Designing a nanobody against L-rhamnose mutarotase

The starting design is a nanobody that sets its CDR loops and part of its framework against a helix, nearby strands and a loop of L-rhamnose mutarotase from Eubacteriales. All structures and binding outcomes here come from computation, not experiment.

Target sequence: MIRIGRTARLKPDGLEGYQRLHTAVWPQIKEVLKKAGIRNYSIFCADGLLFSYYEVEERNLGQIEKMWAENQICAEWEAEADRFREPWNPQTSQDIWKDMEPVFYLE

Starting design: EVQLVESGGGLVQPGGSLRLSCAASGRTDDIYIMGWFRQAPGQEREFVALIDWDDGSTDYSDSAKGRFTISRDNAKNTVYLQMNSLKPEDTGVYFCAAVDRKRLSKVYWGQGTQVTVSS

A model of the two together, with the target as the first chain:
């Protein structure tokens, strides 16, 4: 099981819109996440920052990459979410999420 | 970035053996996991085997168990897949995969090496 933590920046006025978007996550998105084997997907917010956590089995890694690279519904969902998020360094990249290094795990 | 180069594929008769190699280069200091996936034409890429880079623990698909052995050489940043008792069902392109512990959401892939099992 790989445990993945990522962090992103909200736009200055983005929190309310971001929260509203996630009150009614599209059923197609939920189905894609379940099919990809993503578990315990959670998003937290503090001080204008988003923190996401999810779990995935190593044997499902190939399916996850295909899901995000090729799925039109995923691209449309990310475009909606990007209305409220901003890149970490827009001069060099459009990357929204930054991977966090794991520090501690207790079963 | 991490680059992966596979080698060792080829044509073999049923019951035969092959040994695949995958060498990692570039930013390899934080490799967490390496492994092998395979893809037959018209099918999804499927898990074969993986090895944890720190403790050497391994995991295998049901179809690989007992026939395939994954191993590593940390000094060369190389993973191996010894494939014995090969069957026609094992035919496909074998891809090396790596995960960097600082970018756990990203999987690095090689270009693949063809394995063909036929008489």
């Amino acid at each position: 099981m790989i445990r993945i933590g990522r962090t992103a920046r909200l736009k200055p006025d983005g929190l309310e819109g971001y929260q509203r978007l996630h009150t009614a996550v599209w059923p197609q998105i939920k189905e894609v996440l379940k099919k990809a084997g993503i578990r315990n997907y959670s998003i937290f917010c503090a001080d204008g920052l988003l923190f996401s956590y999810y779990e995935v089995e190593e044997r499902n890694l190939g399916q996850i990459e295909k899901m995000w690279a090729e799925n039109q519904i995923c691209a449309e969902w990310e475009a909606e979410a990007d209305r409220f998020r901003e890149p970490w360094n827009p001069q060099t990249s459009q990357d929204i999420w930054k991977d966090m290094e794991p520090v501690f795990y207790l079963e | 970035e991490v680059q992966l180069v596979e080698s060792g594929g080829g044509l073999v008769q049923p019951g035969g053996s092959l040994r695949l190699s995958c060498a990692a280069s570039g930013r390899t200091d934080d490799i967490y996991i390496m492994g092998w996936f395979r893809q037959a034409p018209g099918q999804e890429r499927e898990f074969v085997a993986l090895i944890d880079w720190d403790d050497g623990s391994t995991d295998y698909s049901d179809s690989a168990k007992g026939r395939f052995t994954i191993s590593r050489d940390n000094a060369k940043n190389t993973v191996y897949l010894q494939m014995n008792s090969l069957k026609p069902e094992d035919t496909g392109v074998y891809f090396c995969a790596a995960v960097d512990r600082k970018r756990l959401s990203k999987v690095y892939w090689g270009q693949g090496t063809q394995v063909t099992v036929s008489s």

Residues are numbered sequentially along each chain, not by an antibody scheme. In the binder's CDR3, Leu104 and Ser105 hydrogen-bond to target Asp99, while Tyr32 and Ile33 of CDR1 rest on target Ile2. Binder Phe47, Leu50, Val107 and Trp109 line the target helix, and binder Asp59 and Glu44 form salt bridges with target Arg59 and Lys66, respectively. Each variant is made from, and compared with, the best design so far, called the working design.

1. How do R101L and K102I affect this binder compared with the starting design? Prediction: The variant probably underperforms it by far and is dropped. In CDR3, Arg101 only grazes target Pro102, while Lys102 lies against target Glu101. Removing two positive charges near an acidic loop may be costly, but the variant cannot be placed reliably enough to tell.

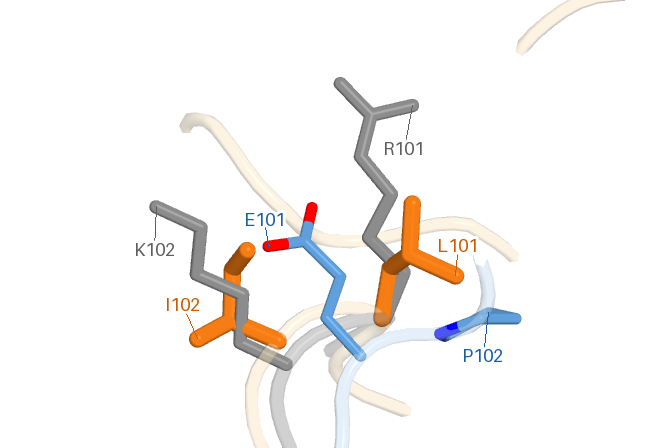
R101L and K102I laid onto the earlier design's pose, with old side chains gray, new ones orange, and target Glu101 and Pro102 blue. In every panel, a dashed line is a polar contact in that particular model; some don't hold up in repeat predictions, and the text doesn't count them.

2. What happens to binding in the R101K and S105N variant? Prediction: It likely goes down, so neither substitution is kept. Binder Ser105 touches target Ile4 and hydrogen-bonds to target Asp99 through both backbone and side chain. Asparagine may fit that space poorly, though the new pose is uncertain and R101K could share the blame.

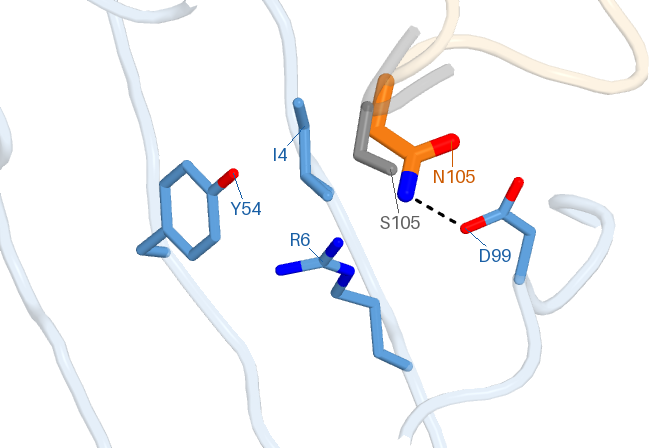
S105N with target Ile4, Arg6, Tyr54 and Asp99.

3. Would R101L and L104N compromise the binder's hold on the target? Prediction: Yes, probably severely, and the starting design stays. Binder Leu104 lies against target Ile2 and Pro102, nonpolar neighbours that a short, polar asparagine may cover poorly. No dependable pose emerges, and the two substitutions' effects cannot be separated.

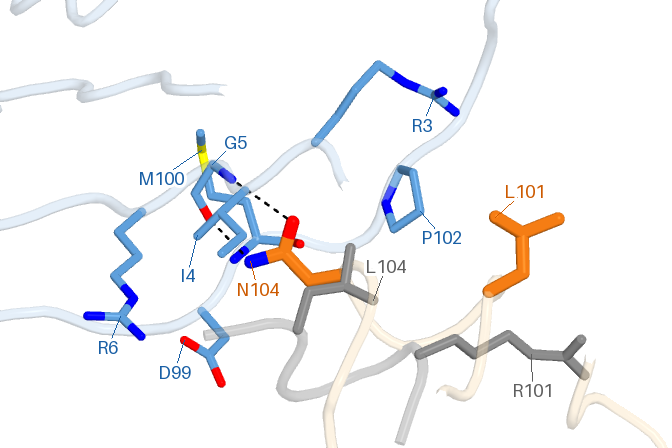
R101L and L104N near target Arg3, Ile4, Asp99 and Pro102.

4. Is this binder improved by R103K? Prediction: It appears not; binding stays about the same, and Arg103 remains. Lysine at this CDR3 position settles against target Asp99, which arginine only brushes. The charge is conserved, and the closer contact brings no evident gain.

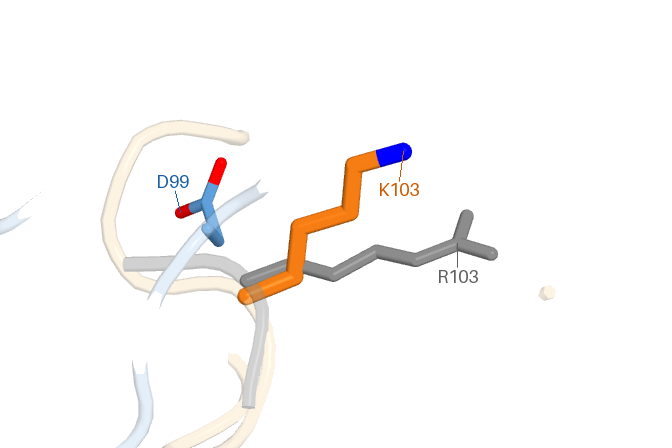
R103K beside target Asp99.

5. How does L50N affect this binder compared with the working design? Prediction: The variant probably underperforms it and is set aside. Leu50 in CDR2 rests on Glu58 of the target helix, whereas asparagine scarcely reaches target Glu58 or Arg59. Binder Leu104 also trades target Pro102 for Ile4, and binder Trp109 loses its packing against target Glu65. Even charged side chains have nonpolar stems, which leucine may cover better.

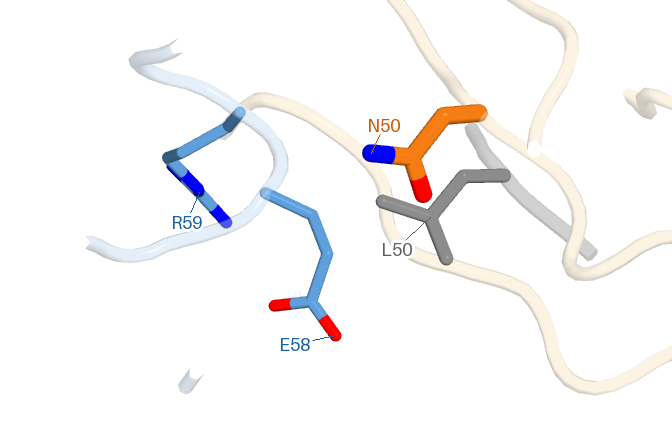
L50N beside target Glu58 and Arg59.

6. What happens to binding with D52K and L104R? Prediction: It likely goes up, and this becomes the working design. Asp52 in CDR2 has no stable partner, but lysine forms a salt bridge with target Glu58. Binder Arg104 keeps leucine's contacts and adds a hydrogen bond to the backbone of target Arg3, despite their like charges. Binder Phe37 and Val99 also gain contact with the target helix. Either substitution, or both, could account for the gain.

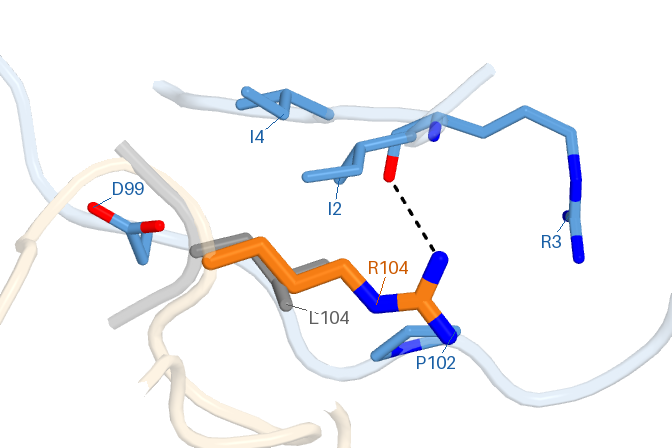
L104R among target Ile2, Arg3, Ile4, Asp99 and Pro102.

7. Would K102R loosen the binder's hold? Prediction: Unlikely; the hold probably stays about the same, and Lys102 is retained. Either side chain lies against target Glu101, suggesting that both long, positive residues suit this spot. Binder Phe37 loses touch with target Leu61 at no apparent cost.

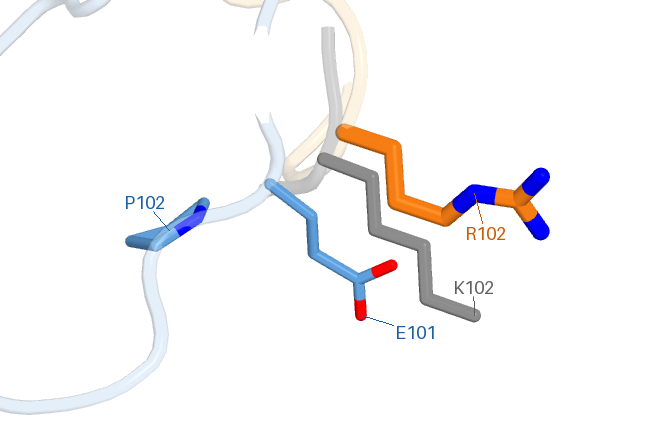
K102R beside target Glu101 and Pro102.

8. Is this binder improved by L50F and R104I? Prediction: It appears not; binding worsens, and both are discarded. Binder Phe50 still meets target Glu58, but Ile104 gives up target Pro102 and the hydrogen bond to target Arg3, which its side chain cannot make. Packing on target Ile2 and Leu61 also thins elsewhere. These losses may outweigh the gains, which include a salt bridge from binder Lys102 to target Glu101.

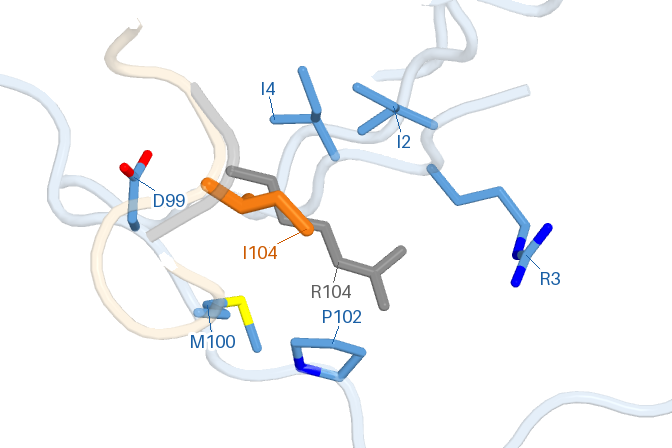
R104I among target Ile2, Arg3, Ile4, Asp99 and Pro102.

9. How does the I33F variant compare with the working design? Prediction: It probably outperforms it, and so takes its place. Ile33 in CDR1 touches target Ile2 and Glu58; phenylalanine keeps Glu58 and reaches target Leu61 in place of Ile2. Binder Phe37 loses that leucine, while binder Leu50 gains target Arg59. The larger ring plausibly fits more snugly against the helix.

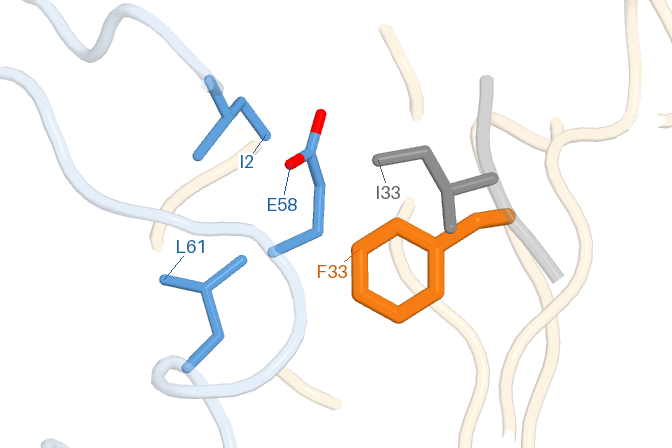
I33F with target Ile2, Glu58 and Leu61.

10. What happens to binding in the Y32S and R104V variant? Prediction: It likely falls sharply, so the working design stands. Binder Tyr32 covers target Ile2, whereas the small serine finds no lasting contact. Binder Val104 keeps the backbone bond to target Asp99 but loses target Arg3 and Pro102, and binder Arg103 slips off Asp99. Shortening both side chains probably leaves this patch poorly covered.

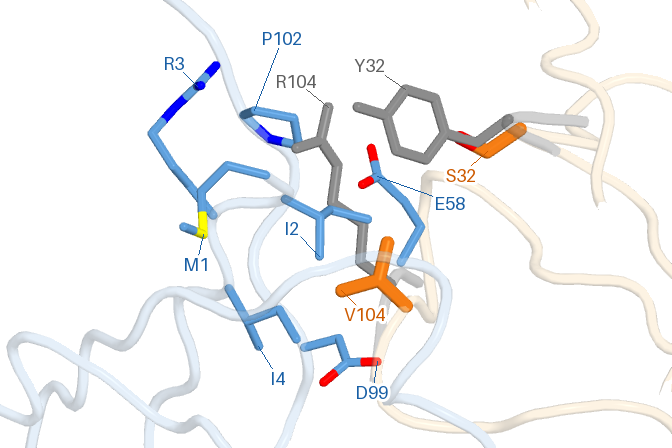
Y32S and R104V near target Ile2, Arg3, Ile4, Asp99 and Pro102.

11. Would F33M and R101F compromise the binder's hold? Prediction: Unlikely; the hold probably tightens, and both enter the working design. Binder Phe101 rests on target Pro102, which arginine hardly reaches, and aromatic rings often pair well with proline. Binder Met33 keeps target Glu58 but gives up Leu61, while binder Tyr32 gains contact with that glutamate. The new ring is a tempting explanation, but neither substitution is tested alone.

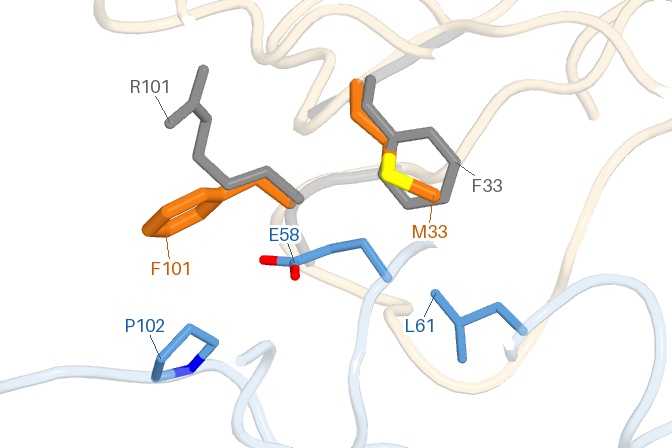
F33M and R101F with target Glu58, Leu61 and Pro102.

12. Is this binder improved by R104P and S105G? Prediction: It appears not; binding worsens greatly, and neither is kept. The hydrogen bonds from these two CDR3 positions to target Asp99 and Arg3 all vanish, and binder Phe101 leaves target Pro102. Proline lacks a backbone NH and glycine lacks serine's hydroxyl, so the pair probably removes bonding groups while also reshaping the loop.

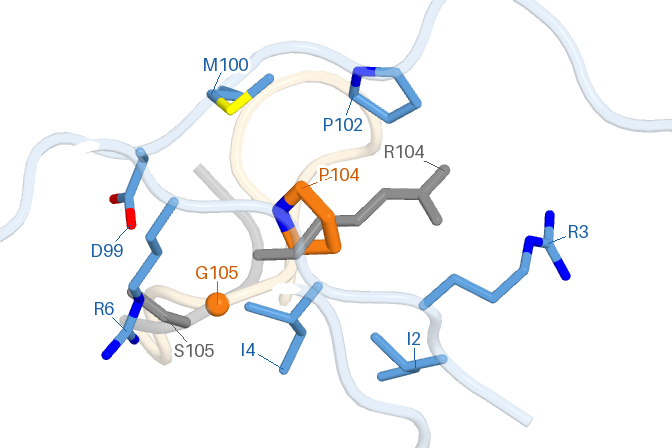
R104P and S105G near target Ile2, Arg3, Ile4, Arg6, Asp99 and Pro102.

13. How do D59I and S105M affect this binder compared with the working design? Prediction: The variant probably falls far short of it and is dropped. Isoleucine cannot reproduce the salt bridge from binder Asp59 to target Arg59, and bulky methionine lacks the hydroxyl that binder Ser105 offers target Asp99. Two polar anchors are presumably lost, though the variant has no trustworthy pose to show it.

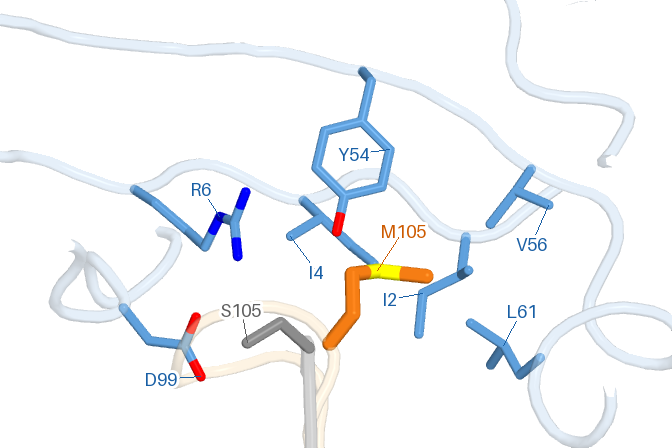
S105M laid onto the earlier design's pose, near target Ile4, Arg6, Tyr54 and Asp99.

14. What happens to binding with L50T? Prediction: It likely drops steeply, so Leu50 stays. Leucine spans target Glu58 and Arg59, while the shorter threonine just skims Glu58. Binder Tyr32 and Lys52 also lose their hydrogen bond and salt bridge to that glutamate, and new packing on target Ile2 and Leu61 does not compensate. Leu50 thus seems to support its neighbours' contacts as well as its own.

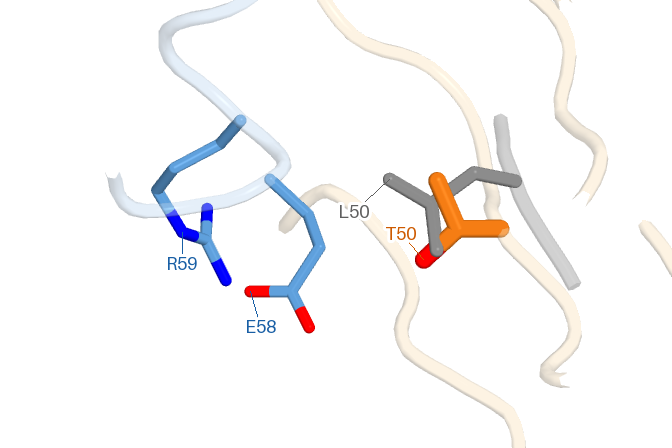
L50T beside target Glu58 and Arg59.

15. Would M33F and K52D weaken the binder's hold? Prediction: Yes, they likely would, and the working design is unchanged. Binder Phe33 adds contacts with target Ile2 and Leu61, but binder Asp52 loses the salt bridge to target Glu58, and binder Tyr32 lets go of target Ile2 and Glu58. Since phenylalanine is favorable in variant 9, the charge reversal is the likelier cause.

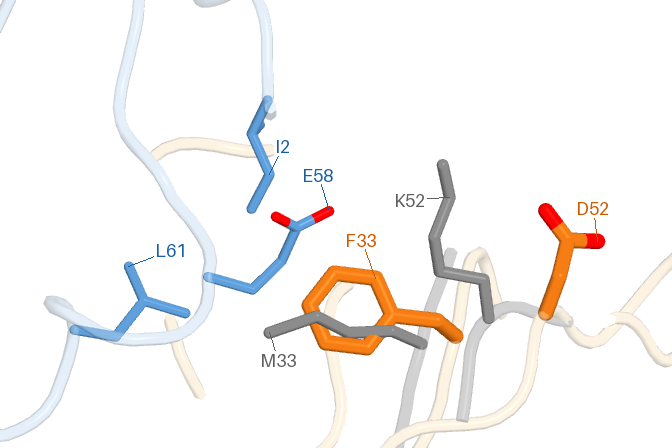
M33F and K52D with target Ile2, Glu58 and Leu61.

16. Is this binder improved by R103Y and K106G? Prediction: It appears not; binding becomes much weaker, and both are discarded. Binder Arg103 leans on target Asp99, and binder Lys106 lies at the edge of contact with it. Losing two positive charges there, or loosening CDR3 with glycine, could matter, but the new pose is too uncertain to say.

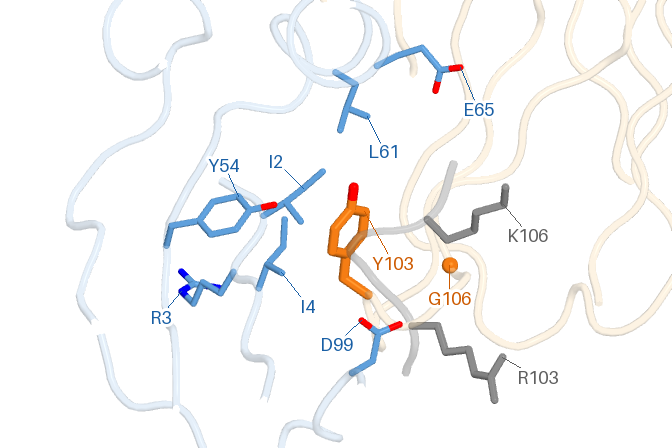
R103Y and K106G with target residues including Ile4, Leu61, Glu65 and Asp99.

17. How does the K52R and F101Y variant compare with the working design? Prediction: It probably matches it and is not carried forward. Binder Arg52 preserves the salt bridge to target Glu58, and binder Tyr101 preserves the ring contact with target Pro102, so the essential chemistry seems intact. Binder Asp59 comes near the like-charged target Glu57 with no clear net penalty.

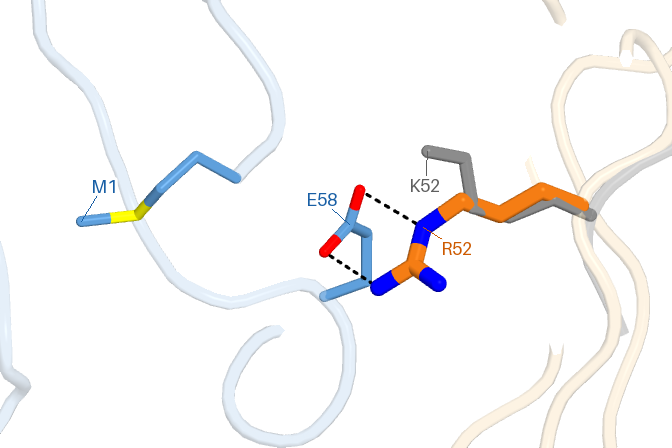
K52R with target Met1 and Glu58.

18. What happens to binding with L50I and R103L? Prediction: It likely goes down a long way, and neither is adopted. Isoleucine branches closer to the backbone than binder Leu50 and may fit target Glu58 and Arg59 less well, while R103L removes a positive charge beside target Asp99. With no reliable placement of the variant, both explanations remain tentative.

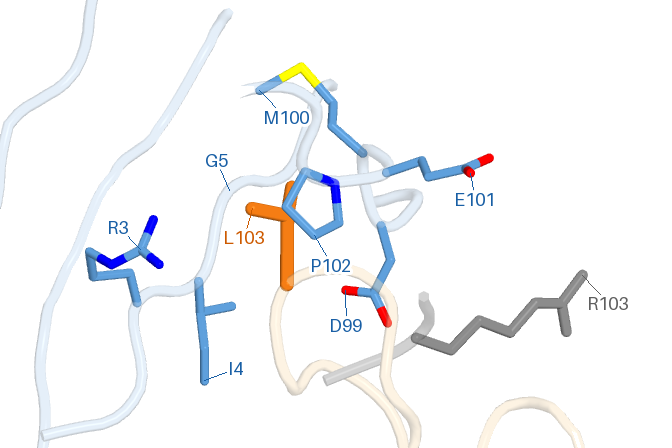
R103L laid onto the earlier design's pose, near target Asp99, Met100, Glu101 and Pro102.

The best design overall is variant 11, which differs from the start by I33M, D52K, R101F and L104R. It is predicted to bind far better than the starting design, and its interface is modelled with confidence.

Final design: EVQLVESGGGLVQPGGSLRLSCAASGRTDDIYMMGWFRQAPGQEREFVALIKWDDGSTDYSDSAKGRFTISRDNAKNTVYLQMNSLKPEDTGVYFCAAVDFKRRSKVYWGQGTQVTVSS

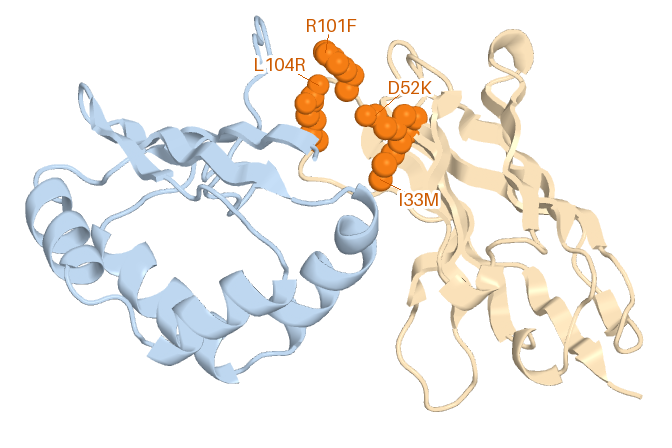
The whole final complex, with the target pale blue, the binder pale orange, and side chains that differ from the start as orange spheres.

Along the target helix, the predictions favor complementary charges backed by close packing. Target Glu58 is best met by lysine or arginine at binder position 52, together with Tyr32, Leu50 and methionine or phenylalanine at 33. Target Arg59 pairs with binder Asp59, while binder Phe37, Phe47, Val107 and Trp109 give the helix nonpolar cover.

In CDR3, the predictions favor an aromatic ring at 101 against target Pro102, and lysine or arginine at 102 and 103 beside target Glu101 and Asp99. They also favor Arg104, which combines packing with a hydrogen bond to the target backbone, and the small Ser105, which joins it in bonding to target Asp99.

The clearest thing to avoid is a small polar residue at binder position 50, which weakens predicted binding on its own. Paired substitutions also argue, less directly, against an acid at 52, shortening 32 or 104, replacing Asp59 or Ser105, and stripping positive charge from 102, 103 or 106.